This nanobody is designed against a DUF1844 domain-containing protein from Actinomycetota.

Target sequence: MTDETSNGPANGFDDTQLDDTQLDDTQLDDTQLDEARAELDAARRRLAEVPVEVMVTNHVMGLYELAAIHLGAMPPDLRQAALAIDAVGCLVEGLGERLGPDAATLGEALQSIRLAFVQIKAAHAG

Starting nanobody: QVQLQESGGGLVQAGGSLRLSCAASGNNVGLSRVGWYRQAPGKEREFVAAINLLGRTEYADSVKGRFTISRDNAKNTVYLQMNSLKPEDTAVYYCASVLETYWGQGTQVTVSS

The two are predicted to dock like this:
């Protein structure tokens, strides 16, 4: 046996052949469980390999894109956009250089979306 | 407020290459993520590739290793370099902004065998 501790060719659950009562549709079979475990393990390994600053900047971009969605709504959702913009602001201004090589780009993006917010708010104040 | 214009499509033989361009104008906040999508006749539109403001990319499995997305922020243009083209890549290719409410008109790519 190599690295598969649960695999063995013998599947103990197959001993159910006589007591065949119907199976409950809510149960997963061993193949489905093995596939789920493999996917979870792969996801965990991918997350562990990514530097934290890359993950943080990805989340900042996600909040930025969320703000853009609310600013671009018809009519604009200024309350939701403001929250998302402020969240980006907290992260960009609070972390500064700790965001790594993308810090300057994110700072410029923050300025741009704050300006867009002000312009859109002014256009809808009348 | 975002306008997108695709170009670069055409007829090419299998194994060939094409470079698509998506030129954008208007509010640059909406350009924080731009994607390419394609639709073949009789099929649903499918995701091809996307790139965000930081240059982070995502690809559909069917094109990974063959297609490369890139962007030039100074020109507000996103590119899709398509190599090793196959007949199944034949489709109308669209670019779209992060809101997916702004789409270009599409550019036809036809790959003959």
């Amino acid at each position: 046996m190599t690295d598969e501790t649960s695999n063995g060719p013998a599947n103990g659950f197959d001993d159910t052949q006589l007591d065949d009562t119907q199976l409950d549709d809510t149960q997963l079979d061993d193949t489905q469980l093995d596939e789920a475990r493999a996917e979870l393990d792969a996801a965990r390994r991918r997350l562990a390999e990514v530097p934290v600053e890359v993950m943080v900047t990805n989340h900042v971009m996600g909040l930025y894109e969320l703000a853009a969605i609310h600013l671009g709504a018809m009519p604009p959702d200024l309350r939701q956009a403001a929250l998302a913009i402020d969240a980006v602001g907290c992260l960009v201004e609070g972390l500064g250089e700790r965001l790594g090589p993308d810090a300057a780009t994110l700072g410029e993006a923050l300025q741009s979306i704050r300006l867009a917010f002000v312009q859109i708010k002014a256009a809808h104040a009348g | 407020q975002v306008q997108l214009q695709e170009s670069g499509g055409g007829l090419v033989q299998a194994g060939g290459s094409l470079r698509l361009s998506c030129a954008a104008s208007g509010n640059n906040v909406g350009l924080s993520r731009v994607g390419w999508y394609r639709q073949a006749p009789g099929k649903e539109r499918e995701f091809v590739a996307a790139i965000n403001l930081l240059g982070r990319t995502e690809y559909a499995d069917s094109v990974k290793g063959r297609f490369t997305i890139s962007r030039d922020n100074a020109k507000n243009t996103v590119y899709l370099q398509m190599n090793s083209l196959k007949p199944e890549d034949t489709a109308v290719y669209y670019c779209a902004s992060v809101l997916e409410t702004y789409w270009g008109q599409g550019t036809q790519v036809t790959v003959s065998s």

All structures and binding effects here are computed and would need testing in the laboratory. Numbering runs sequentially along each chain rather than by an antibody scheme.

The nanobody sits on a helical surface. In CDR1, Val29 rests against target Ala68 and Ile113, Ser32 against Tyr64, and Arg33 against Glu65. In CDR2, Asn52, Leu53 and Leu54 gather around target Met61, while Arg56 hydrogen-bonds to target Thr57 and Asn58 and forms a salt bridge with Asp102. In CDR3, Val98 meets target Glu65 and Leu99 meets Ile69. This design is the first lead, and each mutant is built from and compared with the current lead.

Problem: Does the L54F + V98I mutant bind less well than the current lead?

Solution: Yes, it is predicted to bind less well. Phe54 keeps leucine's neighbours, while Ile98 moves from target Glu65 to Ile69. Binder Ser32 gains a hydrogen bond to Glu65, but Arg33 loses its packing there, and Arg56 loses its hydrogen bonds to target Thr57 and Asn58. The added bulk may unsettle these arginines.

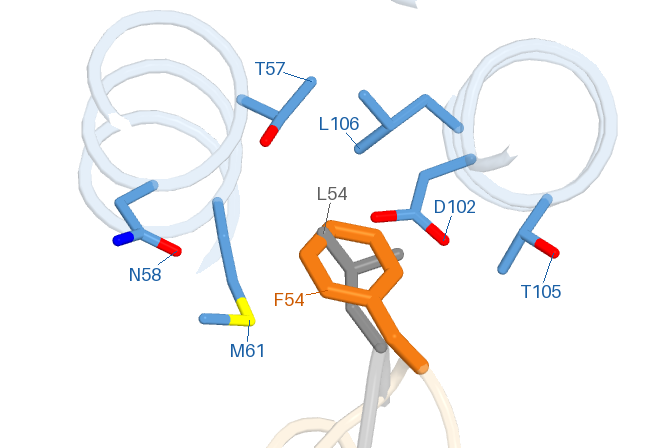
L54F, with the old side chain gray, the new one orange, and target residues including Thr57, Met61 and Leu106 blue. Dashes in these pictures mark polar contacts in a single prediction; only those that persist from model to model count as bonds in the text.

Problem: Consider N28R + L53F. Does it raise, lower or preserve binding?

Solution: It lowers predicted binding sharply. Binder Asn28 only grazes target Ser112, whereas Leu53 lies against target Met61 and Thr105. The mutant cannot be placed reliably, so its contacts are unknown.

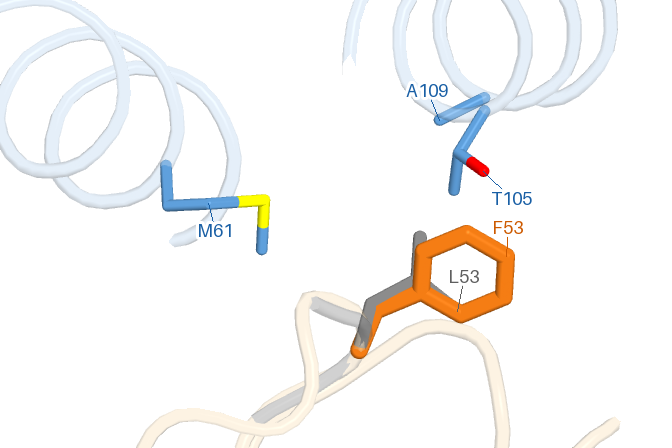
L53F laid onto the earlier design's pose, beside target Met61, Thr105 and Ala109.

Problem: In what direction, if any, would N52I + L53W move binding?

Solution: Far downward, in the prediction. Both original residues touch target Met61, and no dependable binding arrangement emerges for the mutant. Position 53 may lack room for an aromatic ring, though the accompanying substitutions could also be responsible.

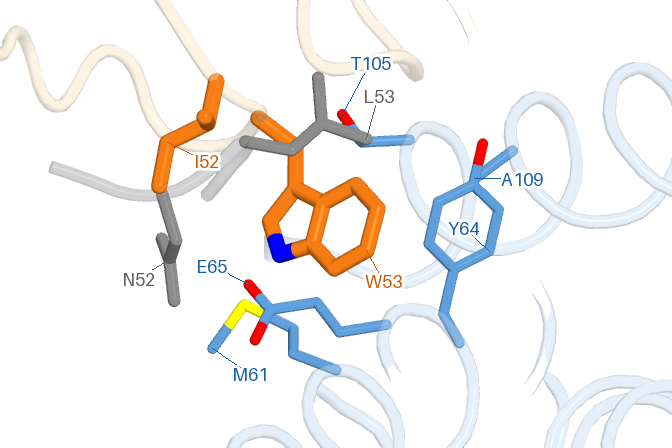
N52I + L53W near target Met61, Tyr64 and Thr105.

Problem: Claim: S32A + E100G is a better binder than the current lead. Agree or disagree?

Solution: Agree; it is predicted to bind better and becomes the current lead. Ala32 touches target Tyr64 as serine does, and binder Val98 gains contact with target Ala68. Neither glutamate nor glycine at binder position 100 holds a steady contact. Glycine might let CDR3 adjust, or removing a negative charge might suit this acidic target.

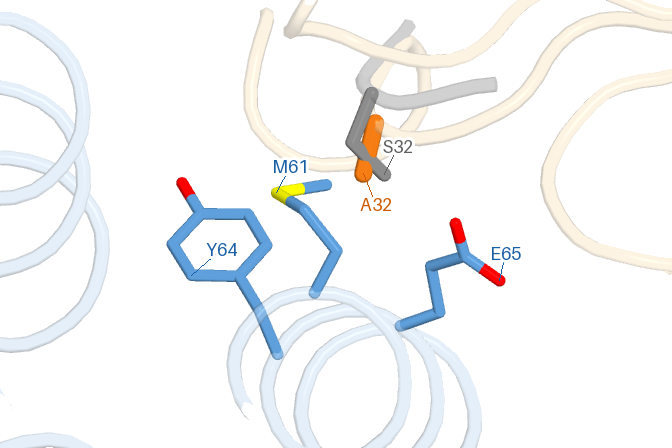
S32A beside target Met61, Tyr64 and Glu65.

Problem: Does A32L + Y102D bind less well than the current lead?

Solution: Yes, far less well in the model. Leu32 still meets target Tyr64, but aspartate gives up binder Tyr102's packing against target Gly72 and its hydrogen bond to that backbone. Binder Val98 also loses target Ala68. Lost contacts, added negative charge and crowding at position 32 could all contribute.

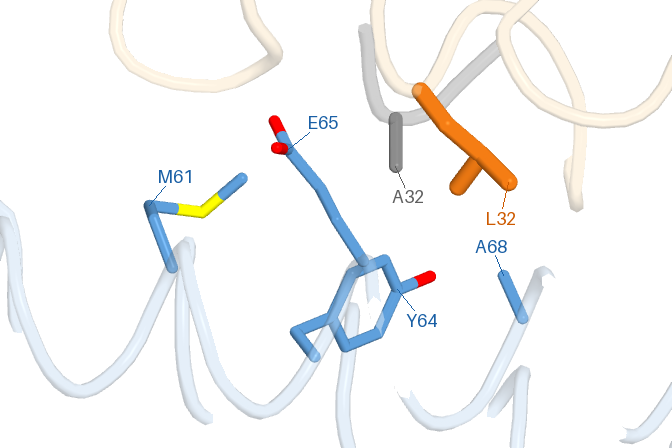
A32L among target Tyr64, Glu65 and Ala68.

Problem: Consider V29I + A32T. Is binding raised, lowered or preserved?

Solution: Computed binding is greatly lowered. Ile29 keeps target Ala68 and Ile113 and adds Leu71, while Thr32 stays against target Tyr64. These contacts do not explain the drop.

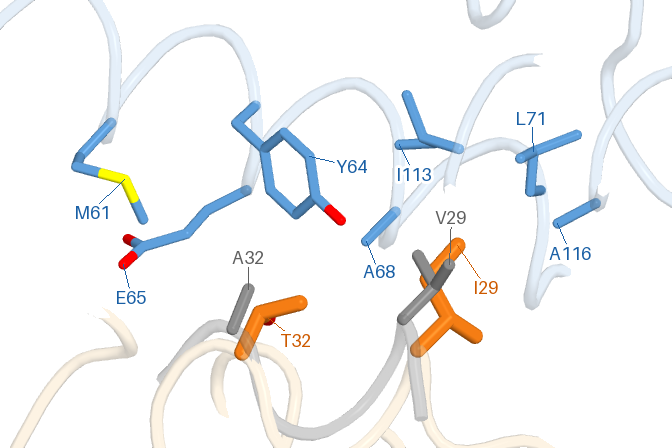
V29I + A32T with target Tyr64, Ala68, Leu71 and Ile113.

Problem: Which way, if any, would R33Q + R56N move binding?

Solution: Steeply downward, as modelled, with no trustworthy placement. In the lead, Arg33 lies against target Glu65 and Arg56 bonds to target Thr57, Asn58 and Asp102. Shorter, neutral amides probably lack the reach and charge that suit this surface.

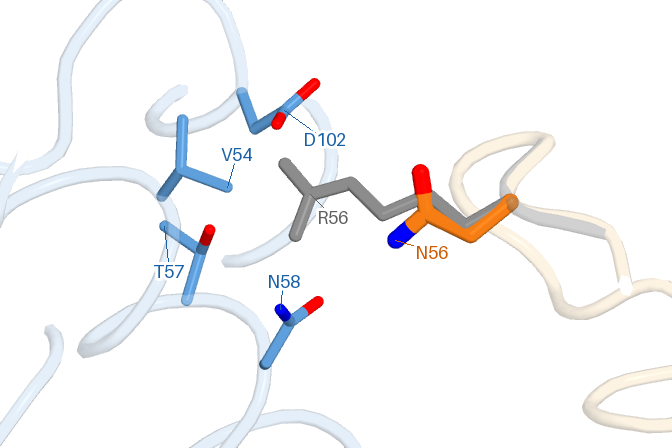
R56N overlaid on the earlier design's pose, with target Thr57, Asn58 and Asp102.

Problem: Claim: R33K + L54V improves on the current lead. Agree or disagree?

Solution: Disagree; it is predicted to bind worse. Lys33 keeps the charge but only brushes target Glu65, and the shorter Val54 loses target Thr105. Binder Leu53 gains target Ala109, while Arg56 drops its hydrogen bond to target Thr57. Reduced reach may matter at either substituted position.

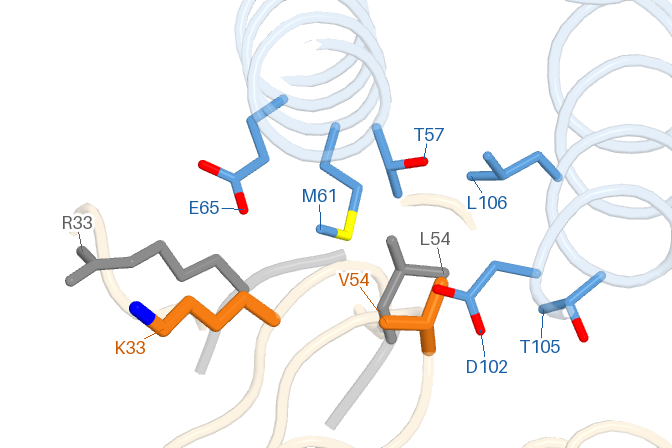
R33K + L54V near target Met61, Glu65 and Thr105.

Problem: Does L53P + R56K bind less well than the current lead?

Solution: Yes, predicted binding is much weaker, and the mutant's position is uncertain. Proline removes the leucine that touches target Met61 and constrains the CDR2 backbone. Lysine stays positive but lacks arginine's broad guanidinium group, so it may be unable to engage target Thr57, Asn58 and Asp102 together.

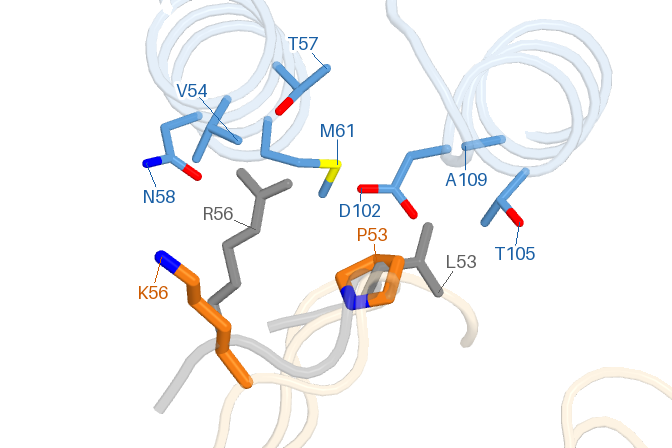
L53P + R56K with target Thr57, Asn58, Met61 and Asp102.

Problem: Consider R33T + R56Q. Does it raise, lower or preserve binding?

Solution: It lowers computed binding severely, leaving no reliable complex to inspect. The arginines facing target Glu65 and Asp102 again become neutral residues, which suggests that polarity alone cannot replace the pair.

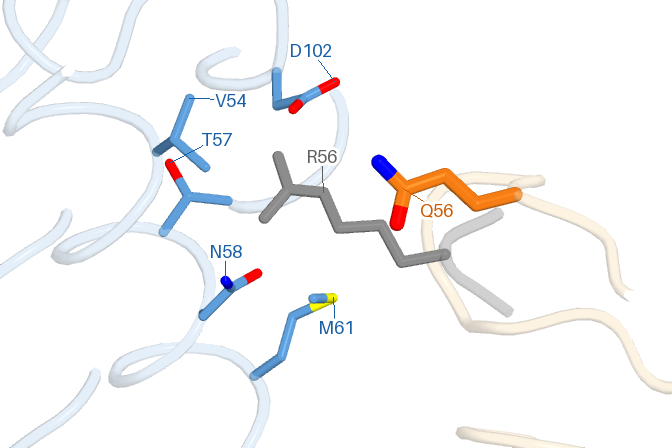
R56Q beside target Thr57, Asn58 and Asp102.

Problem: In what direction, if any, would L99R move binding?

Solution: Upward, in the prediction, and this mutant becomes the current lead. Leucine's hydrophobic contact with target Ile69 gives way to a salt bridge between Arg99 and target Glu65. This single substitution earns the credit, probably because it pairs opposite charges.

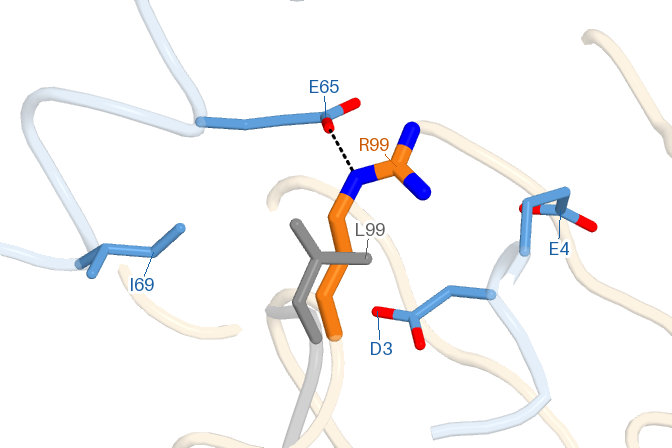
L99R with target Asp3, Glu4, Glu65 and Ile69.

Problem: Claim: A32K + R56S binds better than the current lead. Agree or disagree?

Solution: Disagree; it is expected to bind far worse and has no convincing placement. Lysine may crowd Ala32's spot against target Tyr64 and Glu65. Serine is probably too short to reproduce Arg56's bonds, which in this lead also reach the backbone of target Val54.

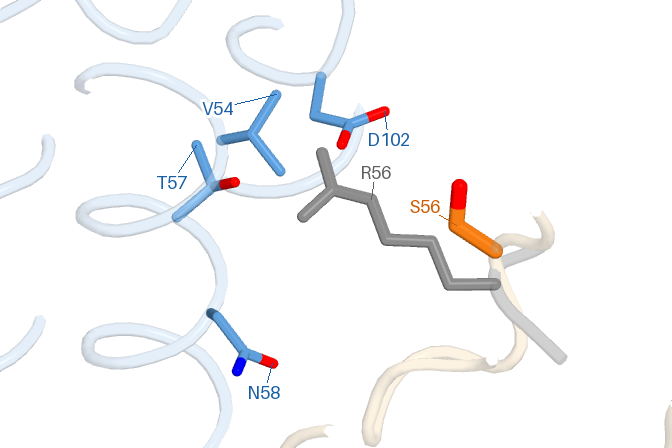
R56S near target Val54, Thr57, Asn58 and Asp102.

Problem: Does A32S bind less well than the current lead?

Solution: No, it is predicted to bind about as well, and the lead keeps Ala32. Serine retains target Tyr64 but loses the contact with Glu65. Since either small residue serves, the earlier gain from S32A + E100G may owe more to E100G.

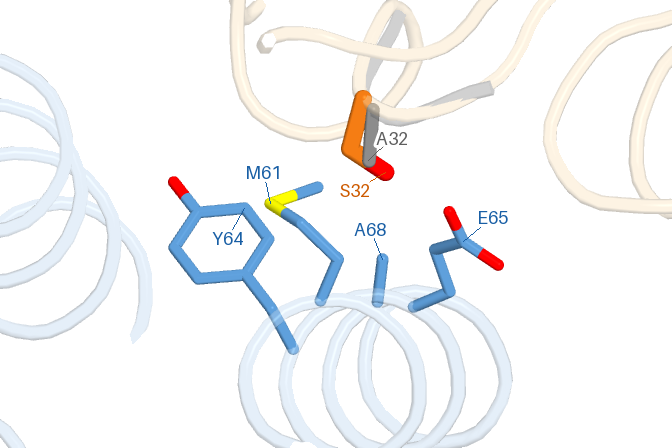
A32S beside target Tyr64, Glu65 and Ala68.

Problem: Consider L54I + R99Y. Is binding raised, lowered or preserved?

Solution: Modelled binding is lowered. Ile54 trades target Thr105 for Thr57, and Tyr99 lies against target Ala68 and Ile69 without the salt bridge to Glu65. As with leucine at position 99, packing seems worth less than the charge pair, although L54I may share the blame.

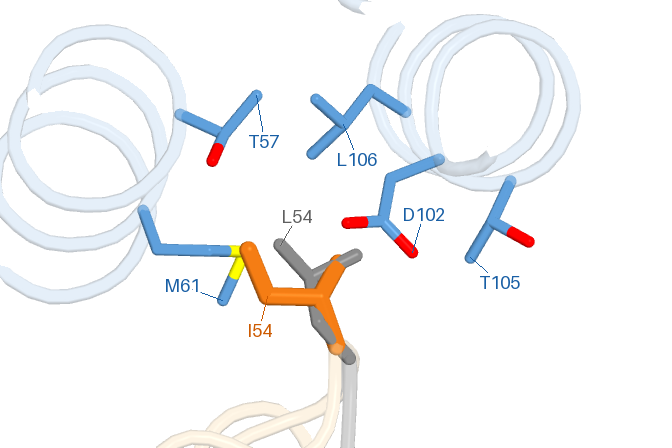
L54I among target Thr57, Met61, Thr105 and Leu106.

Problem: Which way, if any, would V98L + T101Q move binding?

Solution: Upward, as computed, making this the current lead. Leu98 leaves target Glu65 and keeps Ala68 and Ile69, nonpolar partners that suit it. Gln101 preserves threonine's contact with target Gly72, and also touches Ile69 and hydrogen-bonds to its backbone. Either substitution, or both, could supply the gain.

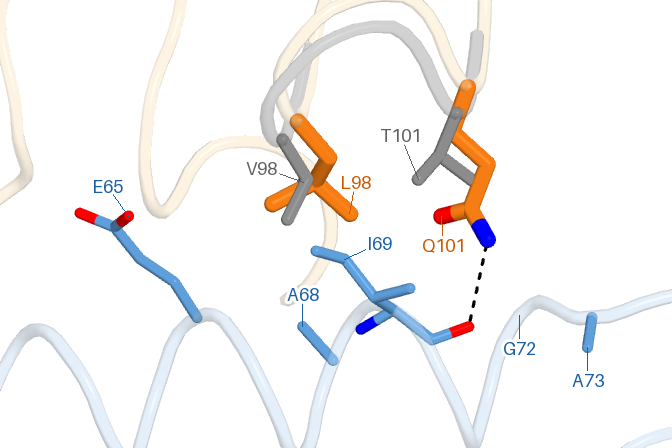
V98L + T101Q with target Ala68, Ile69 and Gly72.

Problem: Claim: R33F + R56V is a better binder than the current lead. Agree or disagree?

Solution: Disagree; it is predicted to bind far worse. Phe33 touches target Met61 as well as Glu65, but Val56 makes no lasting contact. The nanobody shifts: its Val2 and Asn27 gain hydrogen bonds to the target backbone at Gly72 and Leu71, while Val29 loses target Ser112 and Ile113, and Leu98 loses Ala68. The new contacts apparently cannot offset these losses and the missing Arg56 bonds.

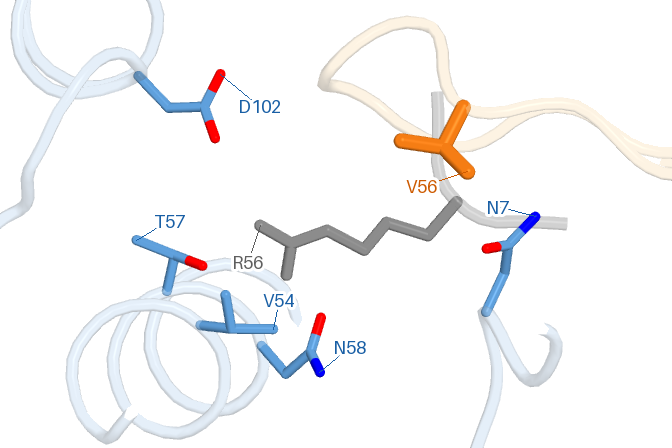
R56V near target Thr57, Asn58 and Asp102.

The best design overall carries S32A + V98L + L99R + E100G + T101Q. It is predicted to bind far better than the start, with a confidently modelled interface.

Final nanobody: QVQLQESGGGLVQAGGSLRLSCAASGNNVGLARVGWYRQAPGKEREFVAAINLLGRTEYADSVKGRFTISRDNAKNTVYLQMNSLKPEDTAVYYCASLRGQYWGQGTQVTVSS

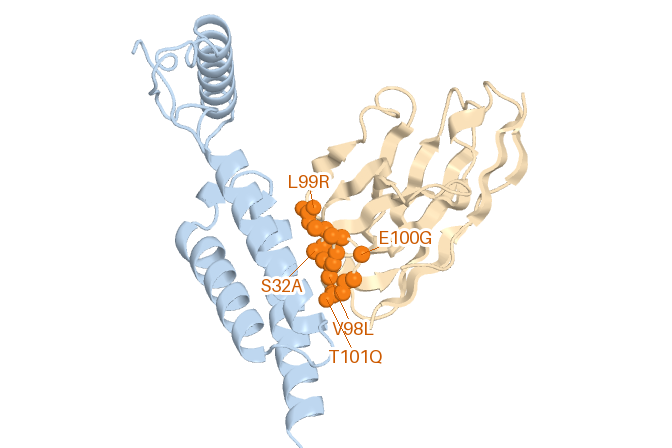
The whole final complex, with the target pale blue, the binder pale orange and side chains that differ from the start as orange spheres.

The predictions favor a binder that covers this target's nonpolar patches with aliphatic side chains and meets its acidic residues with arginine. Binder Leu53 and Leu54, alongside Asn52, cover target Met61; Val29 covers target Ala68 and Ile113; and Leu98 covers target Ala68 and Ile69. Binder Arg56 ties together target Thr57, Asn58 and Asp102, while Arg33 rests against target Glu65 and Arg99 forms a salt bridge with it. Also favored in the binder are a small alanine or serine at 32, glycine over glutamate at 100, and a glutamine at 101 that reaches the target backbone.

The predictions disfavor mutants that replace binder Arg33 or Arg56, even with lysine, put aromatics or proline at 53, reshape Leu54, enlarge position 32 beyond serine, or swap Tyr102 for aspartate. These warnings all come from paired substitutions, so each position's share remains an inference.